# Reshaping a minibinder for a Kosmotoga Rrf2 regulator

Target, a BadM/Rrf2-family transcriptional regulator from Kosmotoga: MLIQKTVRYALRILVKLSIENRALNSKEISLSENLDHGFTLKILYYLKKAGLVRAIRGRKGGYALAKNPEDITITKIFEAIPDVEERLIDCDTSCKFHKECYVKDFWELTNHIIGYTFSNVSIANIINNNFKEKIKFLEGEFHQ

Starting binder, 63 residues: GEEEKKIMRLVLQSLREILDRGVKTPEEVREVVREVLEKNGVDSPYIFGITFNHAMAMFEIMQ

The two are predicted to dock like this:
Amino acid sequence: MLIQKTVRYALRILVKLSIENRALNSKEISLSENLDHGFTLKILYYLKKAGLVRAIRGRKGGYALAKNPEDITITKIFEAIPDVEERLIDCDTSCKFHKECYVKDFWELTNHIIGYTFSNVSIANIINNNFKEKIKFLEGEFHQ
Amino acid sequence: GEEEKKIMRLVLQSLREILDRGVKTPEEVREVVREVLEKNGVDSPYIFGITFNHAMAMFEIMQ
């Protein structure tokens, strides 16, 4: 898998909260996503700290989105998860082939292009079946 | 630069085709990317690799 597990599950949790449009407790979320409860709590902690979800107190409390789904881009999810970067491979100066490496240029360009698209695609685009229209709009930006 | 714009157009066209066809497997993603590059007169393993990796990343996000 090119996308790290923690990012993929964070996306699924945010999509679930968006679709349900109500507070869900951590047990409801973990059962719904068939996810370890401890791992769910860890992800919810990161999403809350990043301002993407909010905790609601009380007996009927839980977690809900803190932002509109159209304002939660894929890039924001990557930014919320520690020790995860929006790139597939990180080439640095410690690589002995750094200056002469076609592989470095390939991954740097790949990661740059991924950064563009992930910053322009939101969870609303994924849920509301307007993903195609978003892609078509972005495509138009490059046809001049 | 211009190469980046060209590759971005190929990526976005590939994503549109994947969505239009309702692609369900990595093999189908590969075929869409191959067809898009052929339609645009591109015969480059370098450009194919960049385009395919991006298409696969977005395919994983959509799962």

The site is largely hydrophobic. Binder helix 1 lies along target L109, I113, I135 and F142, with salt bridges to K132 and E139. Helix 3 meets target F106, W107, F118 and the N-terminus. All structures and binding effects here are calculated, and only experiments could confirm them.

Each round swaps binder residues in the working design, the best so far.

## N53→M

Problem: If N53→M were adopted, would it be worth keeping?

Solution: Not especially; predicted binding barely changes. On helix 3, asparagine touches target W107, and the longer methionine adds L2 and L88. Extra contact need not bring a gain, and N53 stays.

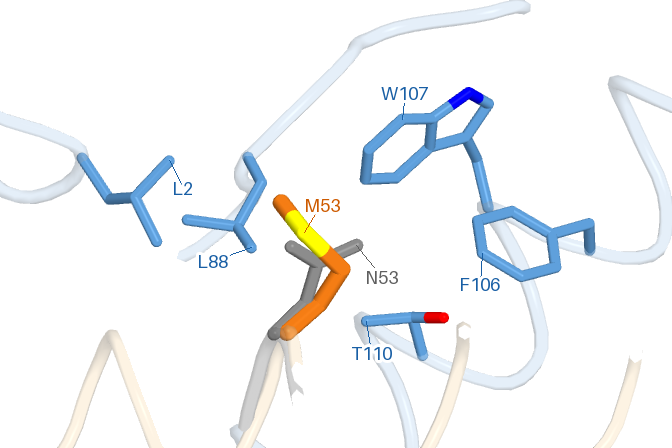
Binder N53→M near target L2, L88 and W107, with the old side chain gray, the new orange and target residues blue. Dashes in these pictures mark polar contacts in a single prediction; a bond that most other predictions lack is treated as absent in the text.

## L15→M

Problem: Consider L15→M on helix 1. Is it worth it?

Solution: Not for binding; no real change is expected. Both hydrophobic side chains rest on target I135, so they seem to do the same job. L15 stays.

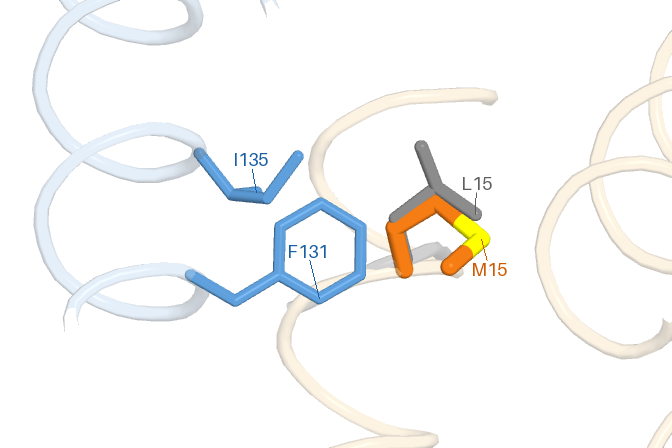
Binder L15→M with target F131 and I135.

## D20→E and I50→K

Problem: True or false: D20→E with I50→K strengthens binding.

Solution: False; predicted binding is far weaker. D20 on helix 1 forms a salt bridge with target K132, while I50 on helix 3 covers F106 and L109. The variant has no reliable placement. Charge on that greasy patch is suspect, but this round cannot separate the swaps, and both are dropped.

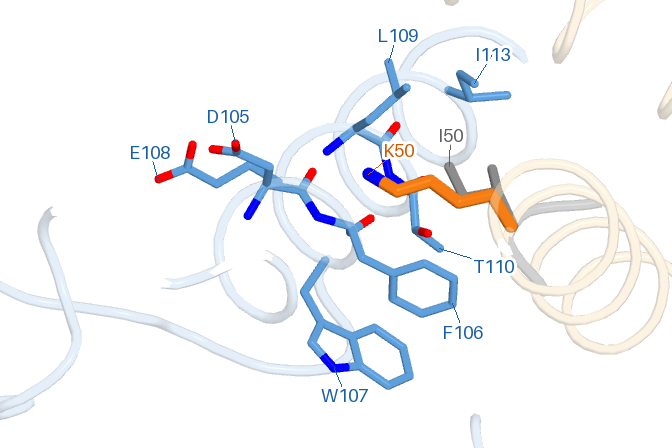
Binder I50→K near target F106 and L109, overlaid on the earlier pose.

## N53→T

Problem: Would N53→T be worth keeping?

Solution: Not especially; computed binding is about level. The short, branched threonine trades target W107 for T110, so the W107 contact appears dispensable. N53 remains.

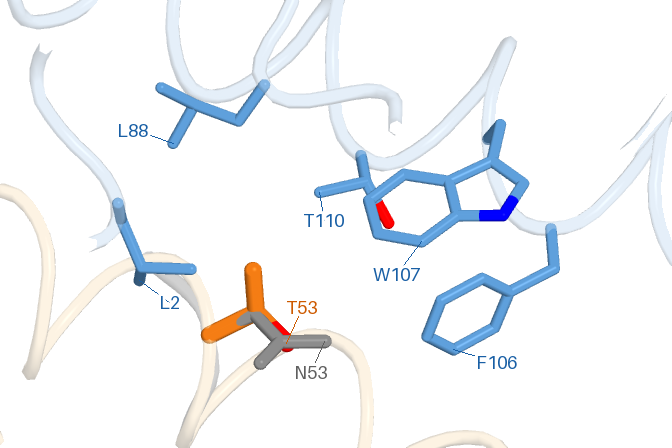
Binder N53→T with target W107 and T110.

## L12→K

Problem: What about L12→K on helix 1?

Solution: Probably not; binding is predicted to fall sharply. Leucine nestles among target I135, L138, E139 and F142, whereas the lysine variant cannot be confidently positioned. Burying a charge likely costs more than nearby E139 can repay. L12 stays.

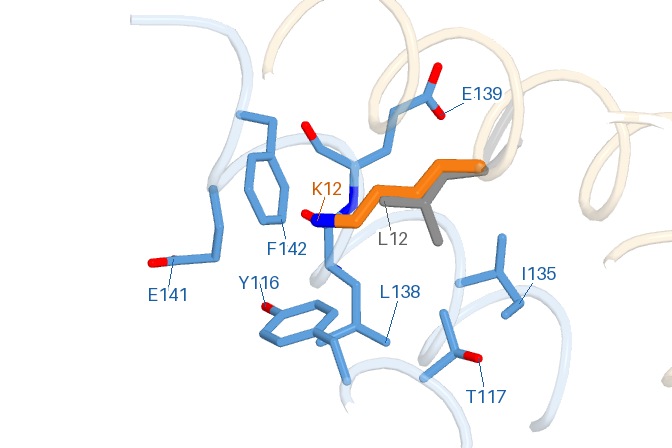
Binder L12→K among target I135, L138, E139 and F142, overlaid on the earlier pose.

## I50→K

Problem: True or false: I50→K alone strengthens binding.

Solution: False; predicted binding is much weaker, again without a trustworthy pose. This swap suffices for a large loss, probably because target F106 and L109 offer a charge no partner. It is discarded.

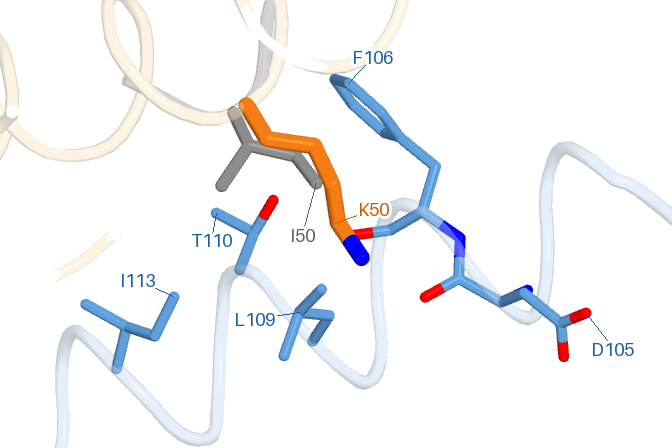
Binder I50→K against target F106 and L109, overlaid on the earlier pose.

## I50→L

Problem: If I50→L were adopted, would it earn its place?

Solution: No, predicted binding declines, and the pose becomes uncertain. Leucine is isoleucine's equally nonpolar isomer, so the fit against target F106 and L109 may depend on where the chain branches. I50 stays.

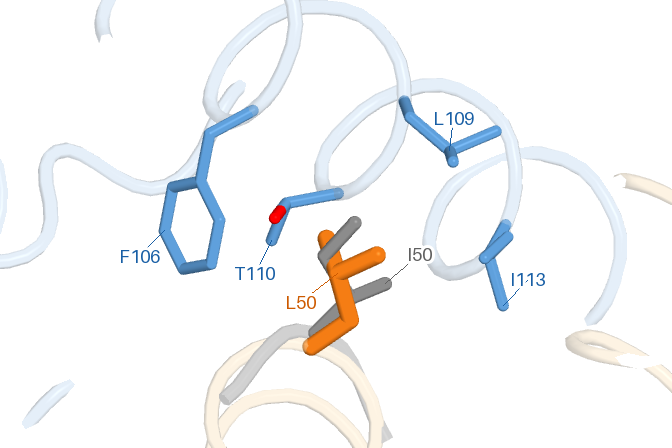
Binder I50→L with target F106 and L109.

## Y46→A

Problem: Consider Y46→A on helix 3. Is it worthwhile?

Solution: Probably not; binding is expected to fall. Alanine still touches target F106, but a methyl presumably covers it less well than a ring. Binder N53 also loses target W107. Y46 stays.

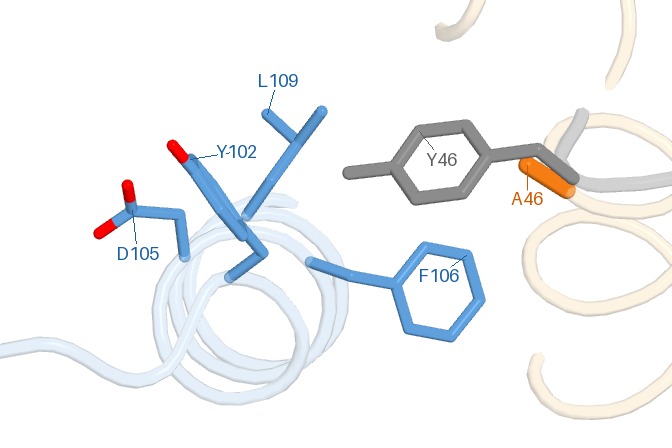
Binder Y46→A beside target F106.

## E60→L

Problem: True or false: E60→L on helix 3 strengthens binding.

Solution: False; modelled binding gets weaker. Glutamate touches target M1 and hydrogen-bonds to the backbone of L2 and I3. Leucine still touches the latter two but cannot make those bonds, a plausible cause. Binder I61 also loses target I74. E60 stays.

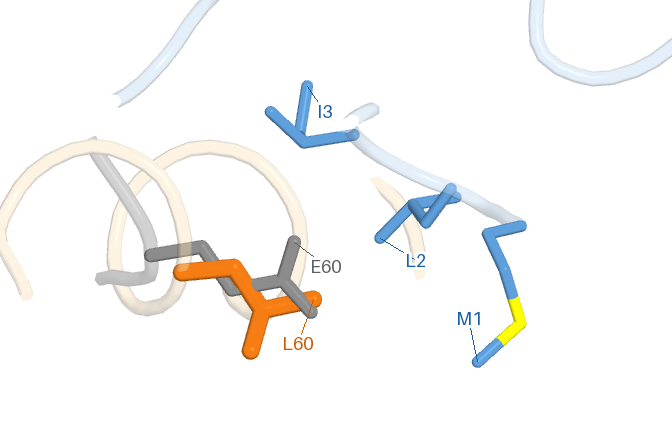
Binder E60→L with target M1, L2 and I3.

## I7→Y

Problem: Would I7→Y on helix 1 be worth adopting?

Solution: No, predicted binding declines. Isoleucine leans on target I113, while tyrosine leaves the binder's placement in doubt. Its ring may be too bulky here, and I7 remains.

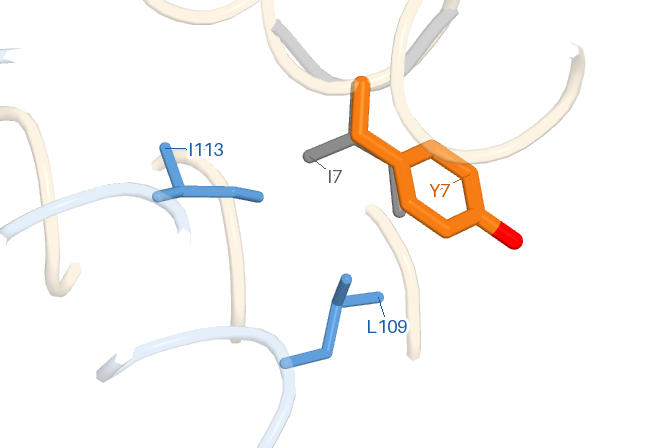
Binder I7→Y near target L109 and I113.

## L15→F and A57→F

Problem: Consider L15→F together with A57→F. Are they worth it?

Solution: Probably, yes; a gain in binding is predicted. F15 keeps target I135 and adds F131. On helix 3, A57 only grazes the target, whereas F57 reaches Q4, F78, L88, I114 and F118. The rings seem to fill spare hydrophobic space, though neither can be credited alone. Binder E60 loses its bond to target L2, and binder I7 shifts from target I113 to L109. Both swaps enter the working design.

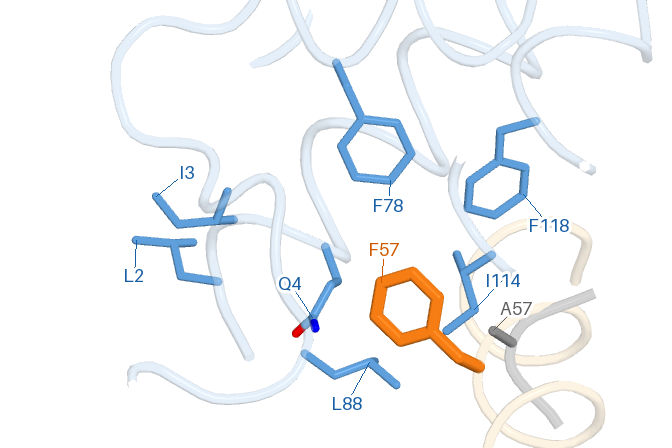
Binder A57→F among target Q4, F78, L88, I114 and F118.

## L12→F

Problem: True or false: L12→F strengthens binding.

Solution: True, predicted binding improves. Phenylalanine keeps target L138, E139 and F142 and extends to Y116 and T117, although binder F57 loses target F78. Given the lysine result, this pocket appears to prefer nonpolar bulk. F12 is carried forward.

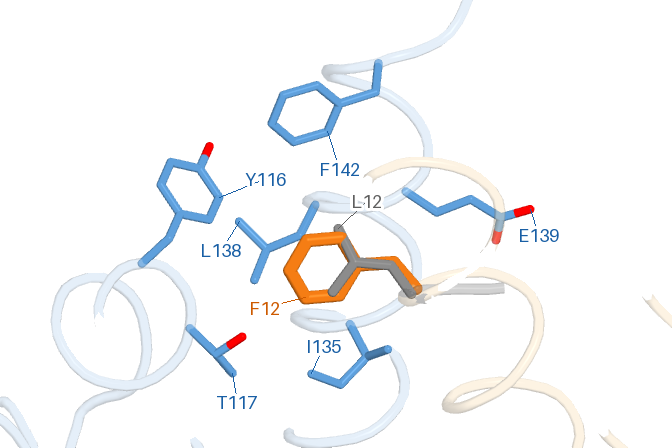
Binder L12→F with target Y116, T117, L138, E139 and F142.

## M58→F

Problem: If M58→F were made on helix 3, would it be worth keeping?

Solution: No, computed binding drops steeply. Methionine touches target T117, F118 and F131, but phenylalanine retains only F131. A rigid ring probably cannot follow the space that a flexible chain fills. M58 stays.

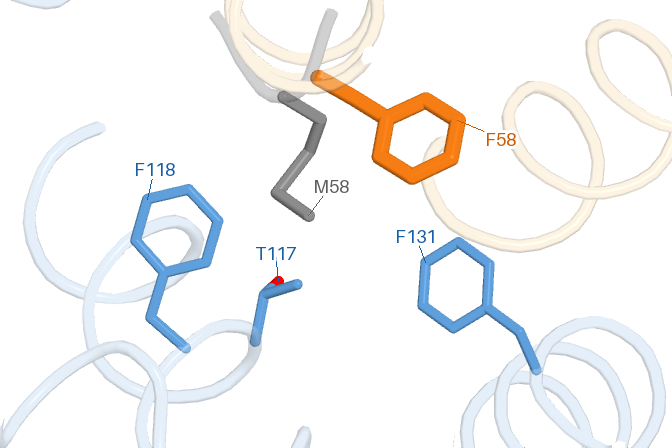
Binder M58→F with target T117, F118 and F131.

## E60→Q

Problem: And E60→Q, is that worthwhile?

Solution: Not for binding; little change is expected. By now glutamate only brushes target M1, Q4 and R8, and glutamine brushes just R8. With the backbone bonds already gone, the charge seems to matter little. E60 remains.

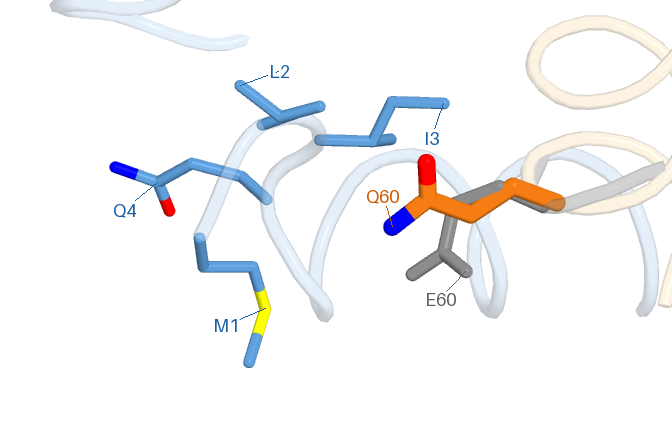
Binder E60→Q near target M1 and Q4.

## M8→F

Problem: True or false: M8→F on helix 1 strengthens binding.

Solution: True, modelled binding improves. The ring preserves methionine's contacts with target I113, Y116 and F142 and adds H112. A broad, flat side chain likely suits these mostly aromatic neighbours. F8 joins the working design.

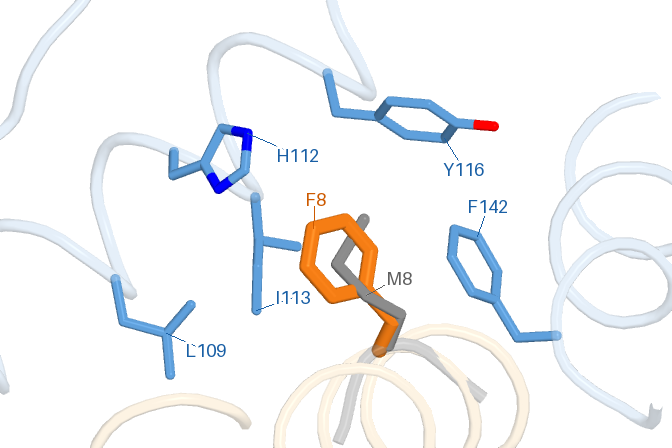
Binder M8→F with target H112, I113, Y116 and F142.

## M58→F with F8 in place

Problem: Would M58→F be worth adopting in this background?

Solution: No, predicted binding falls heavily again. Methionine's contacts with target T117, F118 and F131 give way to an unresolved pose, reinforcing the idea that a ring fits poorly. M58 stays.

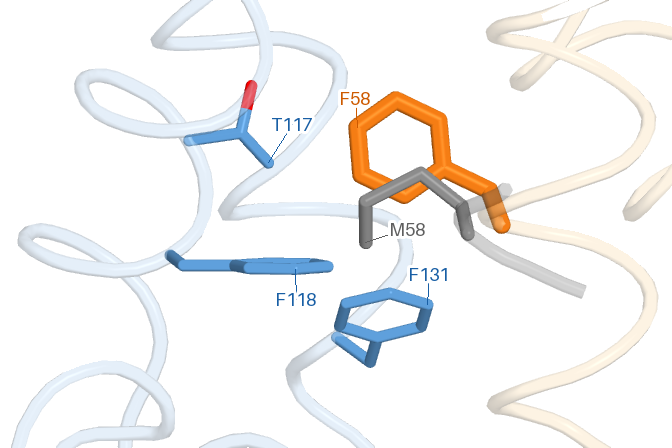
Binder M58→F beside target T117, F118 and F131.

## N53→W

Problem: Consider N53→W. Is it worth it?

Solution: Probably not; a large loss of binding is predicted. Tryptophan adds target L2 and F106 to asparagine's L88 and W107, while binder I7 loses target L109 and binder I61 loses target F78. The contacts do not fully explain the drop. Since methionine and threonine were tolerated, excess bulk may shift the helices. N53 stays.

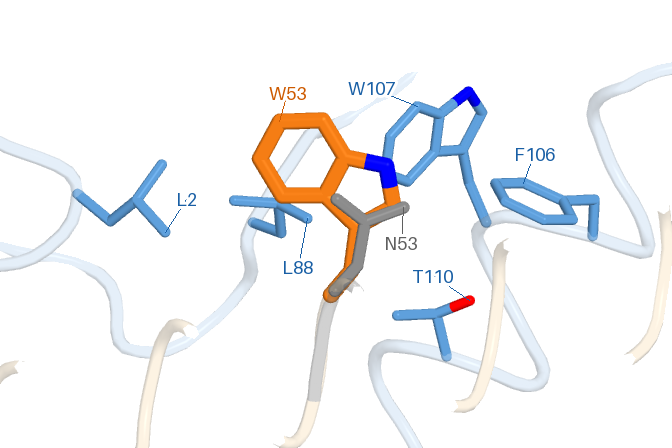
Binder N53→W with target L2, L88, F106 and W107.

## R16→G and F57→Y

Problem: True or false: R16→G with F57→Y strengthens binding.

Solution: False; predicted binding is far weaker. Glycine gives up arginine's contact with target K136 and salt bridge to E139, and may loosen helix 1. Tyrosine keeps target L88, I114 and F118 and hydrogen-bonds to the backbone of E85 and E86, but placing a hydroxyl in this pocket may carry a cost. Either swap could be responsible, and neither is kept.

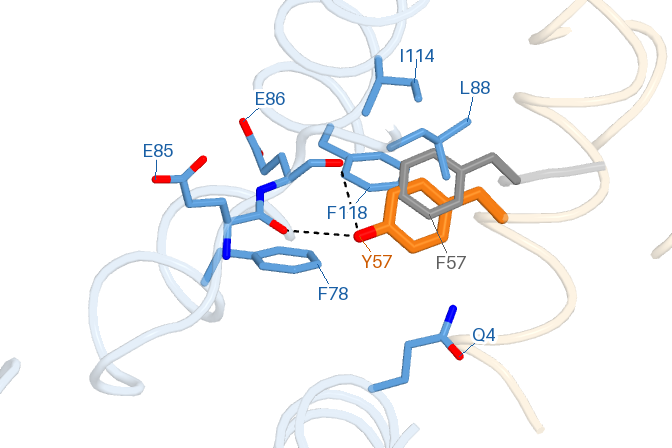
Binder F57→Y with target E85, E86, L88, I114 and F118.

## I61→M

Problem: If I61→M were made on helix 3, would it be worth keeping?

Solution: No, computed binding declines. Methionine retains target V7, F78 and F118 and adds I3, L11 and I74, so lost contacts are not the explanation. Ordering a more flexible chain may be costly. I61 stays.

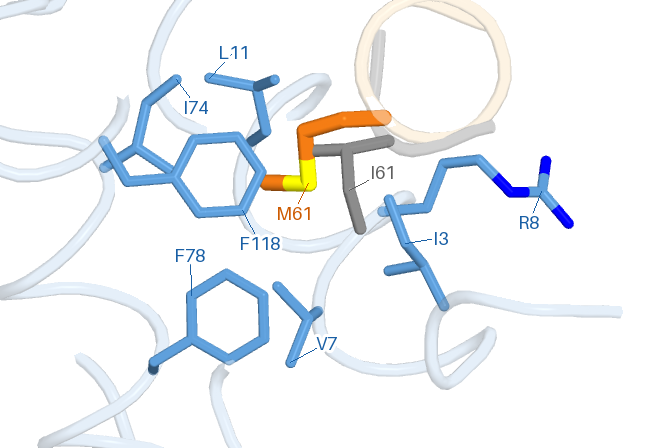
Binder I61→M among target I3, V7, L11, I74, F78 and F118.

## What the target wants

The best design carries M8→F, L12→F, L15→F and A57→F. It is predicted to bind far better than the start, with a confidently modelled interface.

Final binder: GEEEKKIFRLVFQSFREILDRGVKTPEEVREVVREVLEKNGVDSPYIFGITFNHAMFMFEIMQ

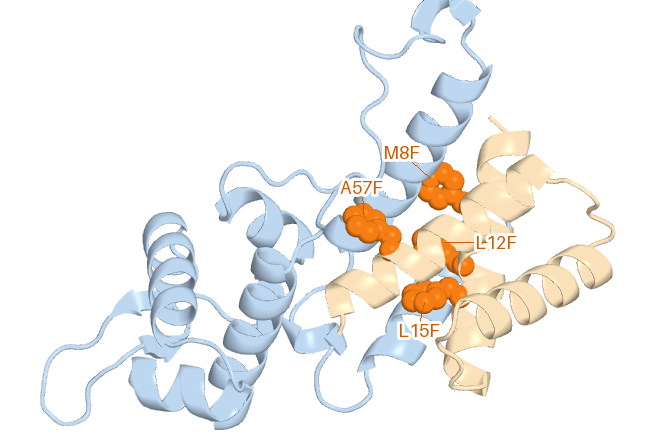
The final complex, target pale blue and binder pale orange, with changed side chains as orange spheres.

On helix 1, the predictions favor phenylalanine at binder positions 8 and 12, facing target Y116 and F142. They also favor F15 and F57 as a pair, against target F131 and I135 and against L88, I114 and F118, respectively. Binder R16 supplies a salt bridge to target E139, though its contribution is never isolated.

Elsewhere, shape seems to matter more than size. The predictions favor binder Y46 and I50 over target F106, flexible M58 between target F118 and F131, and compact isoleucines at binder positions 7 and 61. Position 53 tolerates small or slender side chains, and position 60 appears best left polar.

They argue against lysine at binder positions 12 or 50, large rings at 7, 53 or 58, and combining G16 with Y57. Added contacts seem to pay only where the side chain fits the space.